The target is a DUF4142 domain-containing protein from Comamonadaceae. Its modelled binding site combines an extended, largely hydrophobic stretch near the N terminus with two helical surfaces, where nonpolar side chains lie among charged ones.

Target sequence: MQKTFIALALFTATGLAFAAVDKADQKFMEKAAGGNMAEVEVGKMVEGKAQDASVKAFGSTLVKDHSAANDELKALASSKGVTLPSSLPRDEQKKVDKLNKSKHFEKDFVKDSVKDHKKDIKEFEKASKDAKDPDVKAWATKTLPTLQAHLQTAEGLEKDVKGK

The binder is a nanobody (VHH) that starts as: QVQLQESGGGSVQAGGSLTLSCAASGYTGLVIVMGWFRQAPGKENEGVAAINYDGSQITYADSVKGRFTISRDNAKDTVYLRMNSLKPEDTAIYYCASRILSVTTGRKYVYWGQGTQVTVSS

The two are predicted to dock like this:
Amino acid sequence: MQKTFIALALFTATGLAFAAVDKADQKFMEKAAGGNMAEVEVGKMVEGKAQDASVKAFGSTLVKDHSAANDELKALASSKGVTLPSSLPRDEQKKVDKLNKSKHFEKDFVKDSVKDHKKDIKEFEKASKDAKDPDVKAWATKTLPTLQAHLQTAEGLEKDVKGK
Amino acid sequence: QVQLQESGGGSVQAGGSLTLSCAASGYTGLVIVMGWFRQAPGKENEGVAAINYDGSQITYADSVKGRFTISRDNAKDTVYLRMNSLKPEDTAIYYCASRILSVTTGRKYVYWGQGTQVTVSS
């Protein structure tokens, strides 16, 4: 049985209300896409290079969660006519390359992960409150608990790695 | 493979209360809006209430304002409709609906539950 929308605006497209995404929301989406791609690349590198089983498992978690988040973000951007980076931005690539050459790979990865997730959490908290596009706001709100769980894991690993 | 499972329907006396629940599962995308629609005997389907993901946007039909409250628990992917001060004219099949942005197509689709009966006797 097909049910149609009758007189409930949130379920129907309100044409002009879904026009262009403002610059701040677009910039948030672009930065988030670059960050997701960087986390996936780092996570894959950690899967291949890490010796510690818990560090390796965290790398796999980053691949899984940031790939899923980026798939959602790509769909959101497509629905809003926003173009996202299709390859890793240069500044993110430099961070990945630096980590790959680290003489203290696991220690530097975990330290970088704590720092980067703290920064991302602040940015996603701001977007979850201040984004003007309601779908962008909703996505930031949805993603935030995942980033918080990652930070908690990275902080735990940082204590372990420091003792080595 | 999106599934919406309603629960909490039943019979009450006029002036009573019920809470409906709707749990969403099986989606590969972003839930944009969830809400409730109802169809009374011999009448057209009408919107009752809707809420977006973070609860910042809520809409009610005029006929239920002040009596019904929509809320959601995102950890459970569940939306609720708390119905107070129920009247015989609230008797209907209540349907959960969800508007979802597909990660596969980048398009928004609406999915429906099977409905739950609410009966309010005078």
């Amino acid at each position: 049985m097909q049910k149609t929308f009758i007189a409930l605006a949130l379920f129907t497209a309100t044409g002009l209300a879904f026009a262009a995404v403002d610059k701040a929301d677009q910039k948030f989406m672009e930065k988030a896409a670059g960050g997701n791609m960087a986390e996936v690349e780092v996570g894959k590198m950690v899967e291949g290079k890490a010796q510690d089983a818990s560090v390796k498992a965290f790398g796999s978690t980053l691949v899984k969660d940031h790939s899923a988040a980026n798939d959602e973000l790509k769909a959101l951007a497509s629905s809003k006519g926003v173009t996202l980076p299709s390859s890793l931005p240069r500044d993110e690539q430099k961070k990945v390359d630096k980590l790959n050459k680290s003489k203290h790979f696991e220690k530097d990865f975990v330290k970088d992960s704590v720092k980067d997730h703290k920064k991302d959490i602040k940015e996603f908290e701001k977007a979850s409150k201040d984004a003007k596009d309601p779908d962008v706001k909703a996505w930031a709100t949805k993603t935030l608990p995942t980033l918080q769980a990652h930070l908690q894991t990275a902080e735990g690993l940082e204590k372990d790695v420091k003792g080595k | 493979q999106v599934q919406l499972q309603e629960s909490g329907g039943g019979s009450v006396q006029a002036g009573g209360s019920l809470t409906l629940s709707c749990a969403a599962s099986g989606y590969t995308g972003l839930v944009i809006v969830m809400g409730w629609f109802r169809q009374a005997p011999g009448k057209e389907n009408e919107g009752v209430a809707a809420i977006n993901y973070d609860g910042s946007q809520i809409t009610y039909a005029d006929s239920v304002k002040g009596r019904f409250t929509i809320s959601r628990d995102n950890a459970k992917d569940t939306v609720y409709l708390r119905m107070n001060s129920l009247k015989p004219e609230d008797t209907a099949i209540y349907y959960c609906a969800s508007r979802i942005l597909s990660v596969t197509t980048g398009r928004k689709y609406v999915y429906w539950g099977q409905g739950t009966q609410v009966t309010v006797s005078s």

Numbering runs sequentially along each chain and follows no antibody scheme. All structures and changes in binding described here are computed, and none is measured. Each mutant is built on the best design so far, called the reference, and compared with it.

The first mutant is V33T + D54W. In the binder, V33 of CDR1 rests against target L10 and F11, and D54 of CDR2 against target T141. The pair is predicted to be damaging and is dropped. The mutant cannot be placed reliably, so its contacts are unknown. A hydroxyl may suit the hydrophobic patch poorly, or tryptophan may be too bulky beside the helix.

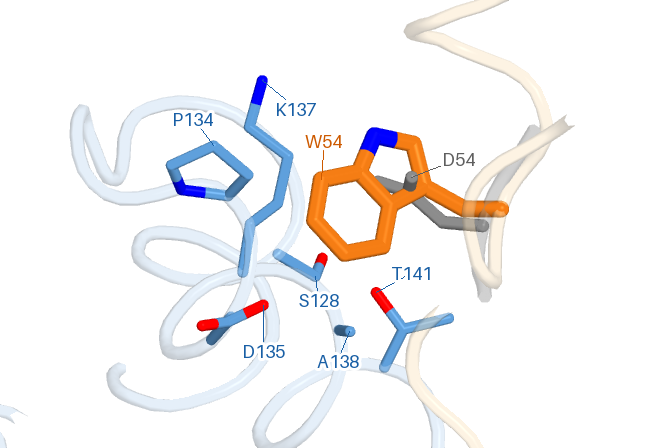
D54W, with the old side chain in gray, the new one in orange, and target residues including P134, K137 and T141 in blue. Each close-up shows one of several predicted models, with close polar atoms joined by dashes; the text goes by what most predictions agree on, which may be fewer bonds.

L30R + R99F changes a CDR1 leucine that lies on target W139 and a CDR3 arginine that lies on target F11. Predicted affinity falls, and the starting design remains the reference. No dependable binding geometry emerges. Arginine at position 30 could be repelled by target K142, while phenylalanine at 99 gives up a flexible side chain able to donate hydrogen bonds.

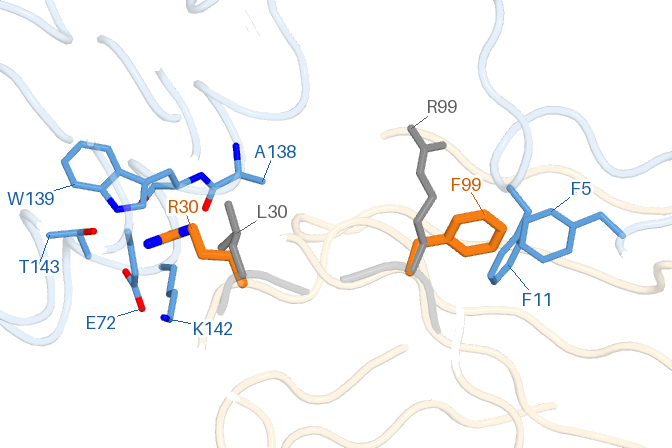
R99F and L30R, overlaid on the reference pose, with target F11, W139 and K142.

In I32L + Y109E + V110I, the original I32 of CDR1 only grazes target D135. In CDR3, Y109 has no lasting target contact and V110 meets target F11. The result is a large predicted gain, and this mutant becomes the reference. L32 now sits against target D135, I110 stays on F11, and E109 still has no steady partner. Nearby, the binder's G29 backbone gains a hydrogen bond to target K142, and its L30 adds contacts with target A138 and K142. Leucine may seat CDR1 better and isoleucine may fill more space beside F11, but their contributions cannot be separated.

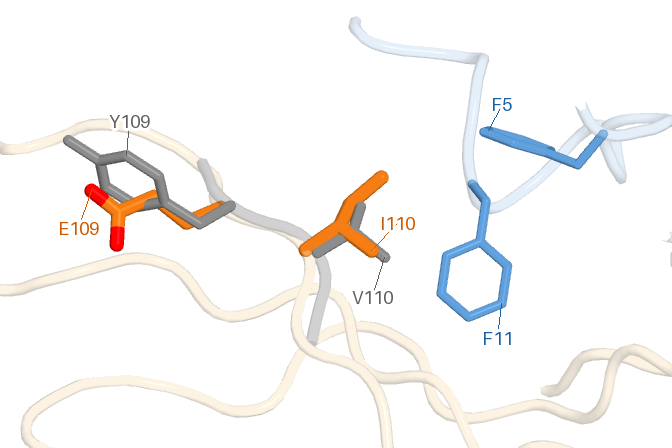
V110I and Y109E, shown with target F5 and F11.

V33M + Y53H + S102V involves all three loops. Binder V33 touches target L10 and F11, Y53 lies along target A138, T141 and K142, and S102 brushes target A75. Predicted affinity falls sharply, so the reference stands. M33 and V102 keep their predecessors' partners, while H53 trades target K142 for K137. These modest shifts do not explain so large a loss, though a longer side chain at 33 or a smaller ring at 53 could fit less well.

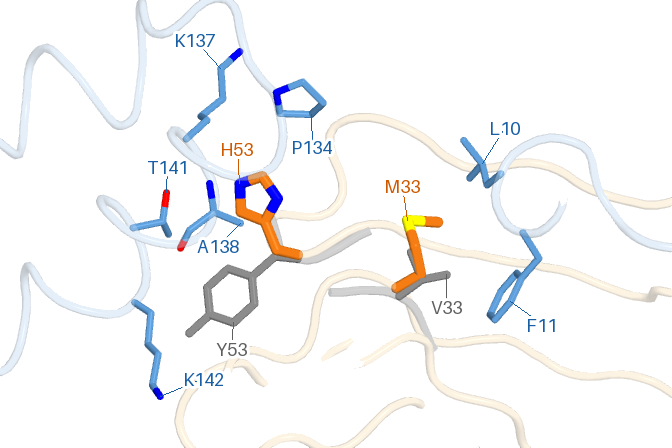
Y53H and V33M among target L10, F11, K137, A138, T141 and K142.

Both substitutions in L101D + G106N are in CDR3, where L101 covers target A75 and L76, and G106 skims target A75, S78 and S79. This mutant is predicted to be severely damaging and is set aside. Its position on the target is uncertain. One plausible cost is pressing a charged aspartate against a nonpolar patch of helix, although asparagine may also disturb the loop.

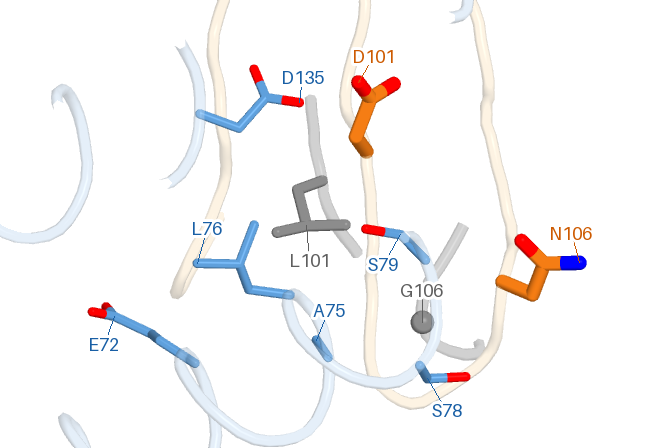
L101D and G106N, overlaid on the reference pose, beside target A75, L76, S78 and S79.

L30I + T59L alters the CDR1 leucine that contacts target A138, W139 and K142, and a CDR2 threonine in faint contact with target L8 and L10. Predicted affinity rises, and both substitutions enter the reference. I30 touches target E72, W139 and K142, while L59 lies along target L8, A9 and L10. Better hydrophobic coverage may outweigh what disappears: the hydrogen bond from binder G29 to target K142, and the contact of binder E46 with target I6. Either substitution could be responsible.

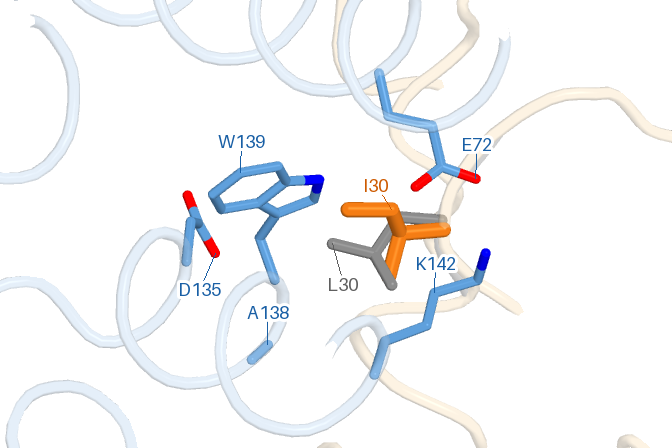
L30I, surrounded by target E72, A138, W139 and K142.

L32I + I110V restores two starting residues, replacing the leucine on target D135 and the isoleucine on target F11. A large predicted loss follows, so L32 and I110 stay. The restored residues touch the same partners, but binder I30 loses target K142. Since E109 is present on both sides of this comparison, at least one of L32 and I110 appears to matter, probably through fine differences in shape.

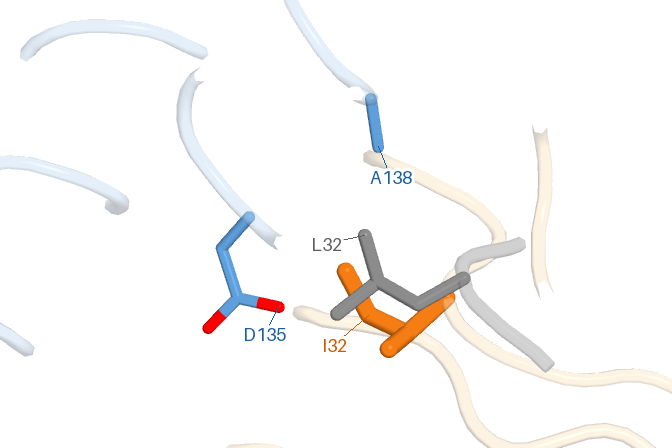
L32I next to target D135 and A138.

The next mutant is I30V + D54E + L59M. In the reference, I30 meets target E72, W139 and K142, D54 just reaches target K137, and L59 spans target L8 to L10. The combination is predicted to be tolerated, with no clear benefit, and is not adopted. V30 loses target W139 and M59 loses target L8, whereas E54 settles against target K137 and T141. The longer acidic side chain may offset the reduced hydrophobic contact, or these positions may simply accept conservative changes.

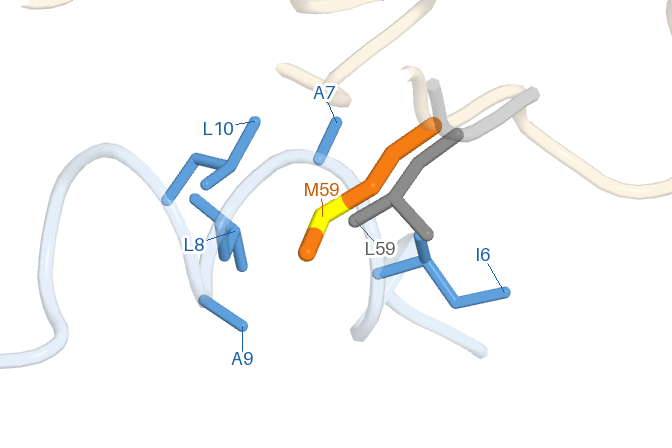
L59M alongside target residues I6 to L10.

G29P + R99Y replaces a CDR1 glycine in light contact with target E72 and K142, and the CDR3 arginine that leans on target F11 and hydrogen-bonds to the backbone of target T12. Predicted affinity drops steeply, and neither is kept. The modelled complex is too uncertain to assign new contacts. Proline may force an unsuitable backbone shape, and tyrosine may be unable to reproduce arginine's hydrogen bond.

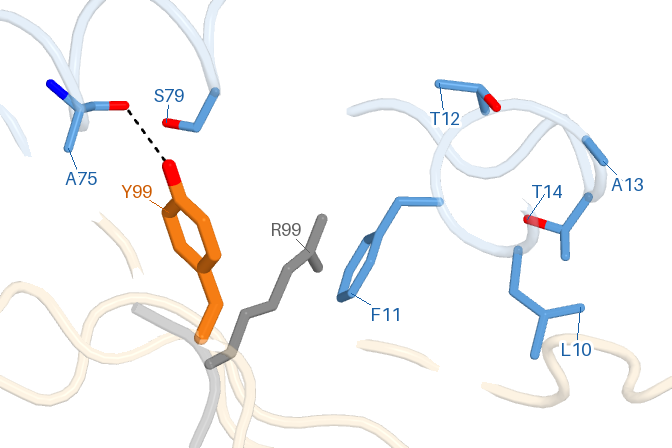
R99Y, shown with target L10, F11, T12 and A13.

In L32Y + I51L, the outgoing residues are the CDR1 leucine against target D135 and a CDR2 isoleucine at the edge of target L10. The predicted loss is large, leaving the reference unchanged. With no trustworthy placement, the cause is open. A tyrosine ring could crowd the space that leucine occupies, or altered branching at 51 could shift CDR2.

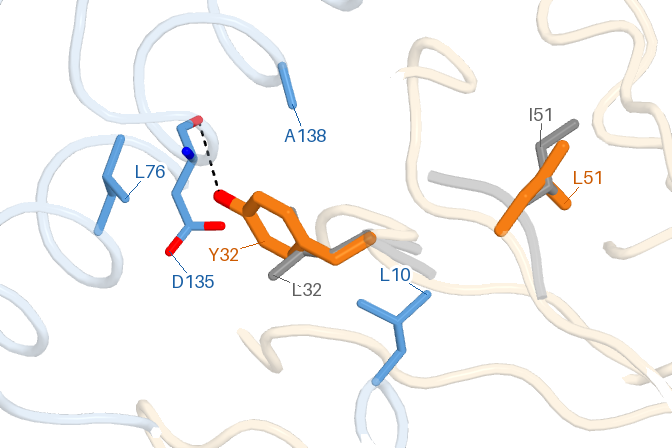
L32Y and I51L with target L10, L76, D135 and A138.

V33M + N52F + G106T changes the valine on target L10 and F11, a CDR2 asparagine that grazes L10, and the glycine near target A75, S78 and S79. Together they are predicted to be highly damaging and are discarded. F52 reaches target P134, T106 meets target A75 and S78, and binder D54 gains target K137. However, binder M33 and Q57 both lose target L10, and I30 loses target K142. The added contacts apparently cannot make up for a looser hold at these spots. Both mutants containing M33 fare badly, though neither isolates it.

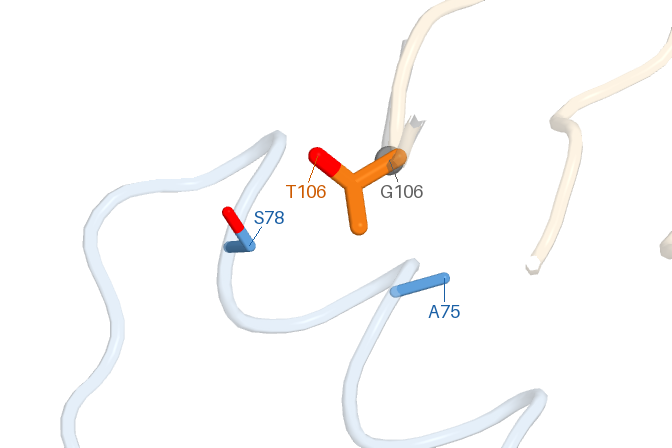
G106T beside target A75 and S78.

L101K + V103Y acts on the CDR3 residues facing one helix, L101 on target A75 and L76, and V103 on target D71 and E72. Predicted affinity falls far below that of the reference, which is retained. The mutant has no well-defined placement. Despite the acidic residues nearby, lysine may be a poor cover for the nonpolar patch, and tyrosine may not fit where valine does.

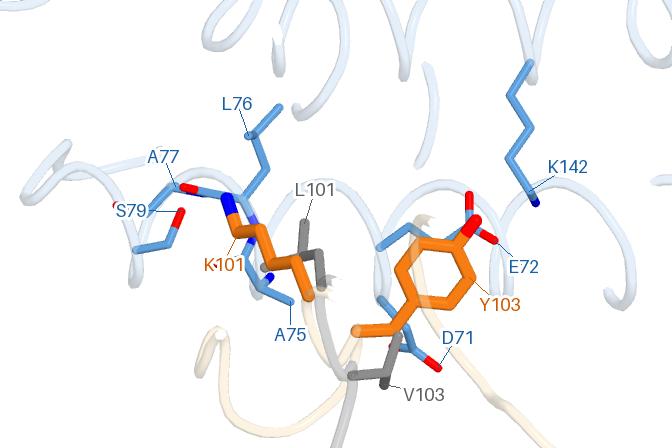
V103Y and L101K, overlaid on the reference pose, with target D71, E72, A75 and L76.

N52S + V103L shortens the asparagine at the margin of target L10 and lengthens the valine on target D71 and E72. This brings a large predicted loss and is not carried forward. New contacts cannot be read with confidence. Position 103 may need a compact, beta-branched residue, which would fit the tyrosine result too, but N52 is also replaced only in mutants that fare badly.

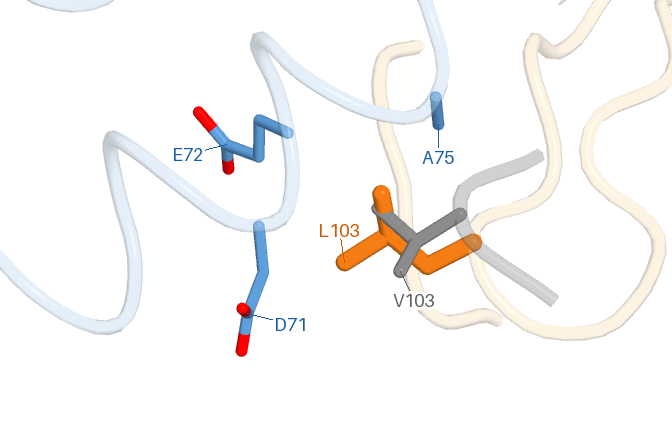
V103L near target D71, E72 and A75.

Q57R + G106Q exchanges a CDR2 glutamine resting on target L10 and the glycine that skims target A75, S78 and S79. The pair is predicted to be advantageous and joins the reference. R57 keeps target L10, and Q106 makes firmer contact with target A75 and S78. That added surface may help, yet threonine reaches the same partners in a mutant with a large predicted loss. The accompanying substitutions may explain why asparagine and threonine fare differently here, and R57 may contribute to the gain.

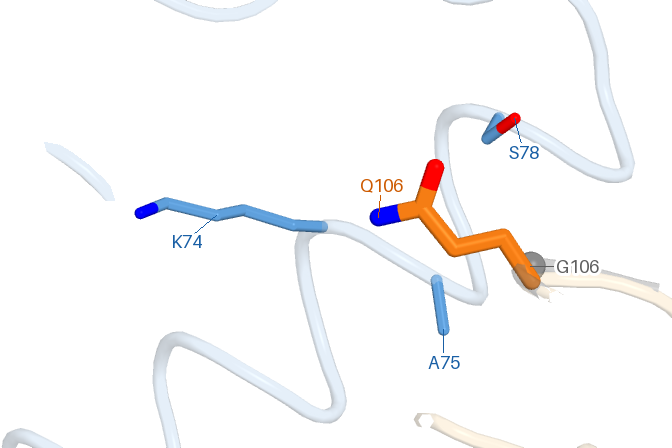
G106Q with target K74, A75 and S78.

V31I + M34R + L59T alters two CDR1 residues, V31 with no steady partner and M34 on the fringe of target F11, along with L59, which now lies on target A9 and L10. Predicted affinity is essentially unchanged, and the reference is kept. The new side chains make only glancing contacts: I31 with target A138, R34 with F11, and T59 with L8 and L10. Binder G29 regains its hydrogen bond to target K142, D54 forms a salt bridge with target K137, and I30 trades target K142 for A138. These polar interactions may compensate for thinner packing at 59.

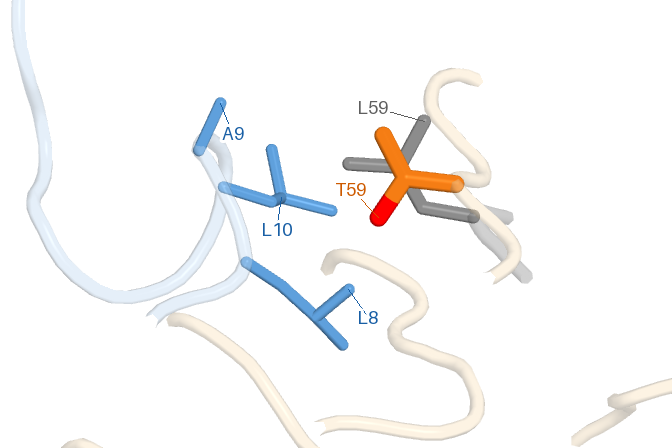
L59T beside target L8, A9 and L10.

The best design overall carries L30I + I32L + Q57R + T59L + G106Q + Y109E + V110I. It shows a large predicted gain over the start, and its interface is modelled with confidence.

Final sequence: QVQLQESGGGSVQAGGSLTLSCAASGYTGIVLVMGWFRQAPGKENEGVAAINYDGSRILYADSVKGRFTISRDNAKDTVYLRMNSLKPEDTAIYYCASRILSVTTQRKEIYWGQGTQVTVSS

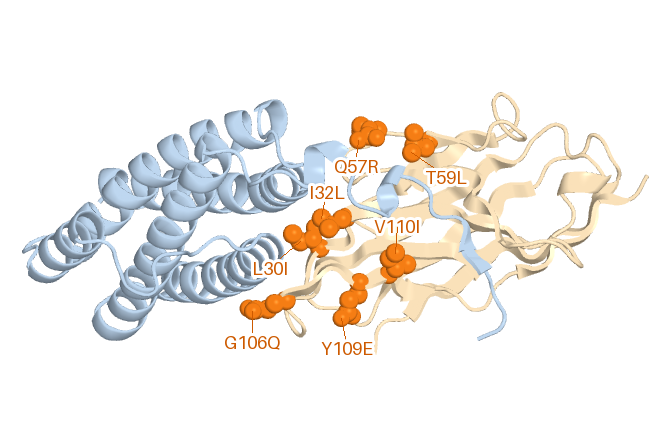
The whole final complex, with the target in pale blue, the binder in pale orange, and side chains that differ from the start as orange spheres.

The predictions favor a binder that surrounds target L10 and F11 with closely fitting, mostly nonpolar side chains. Binder V33, F37, A50, A97 and I110 gather around F11, as does R99, which also hydrogen-bonds to its backbone, while R57 and L59 cover L10. The framework contributes through positions that are never varied: N45 and G47 form backbone hydrogen bonds with target I6, W112 meets target F5, and Y95 meets target K3.

On the helices, the favored binder has leucine at 101 for target A75 and L76, valine at 103 for target D71 and E72, tyrosine at 53 along target A138, T141 and K142, and an aliphatic residue at 30. Binder K108 forms a salt bridge with target D135 but lies near the like charge of target K80, a trade-off that remains untested. Binder L32 with I110, and R57 with Q106, are best kept as pairs, while positions 30, 31, 34, 54 and 59 show some latitude in the combinations tried.

The predictions argue against charge at binder positions 30 or 101, aromatic rings at 32, 54 or 99, proline at 29, larger residues at 103, and replacing V33 or N52. Each of these cautions rests on combined substitutions, but together they suggest that preserving the close fit of the existing contacts counts for more than adding new ones.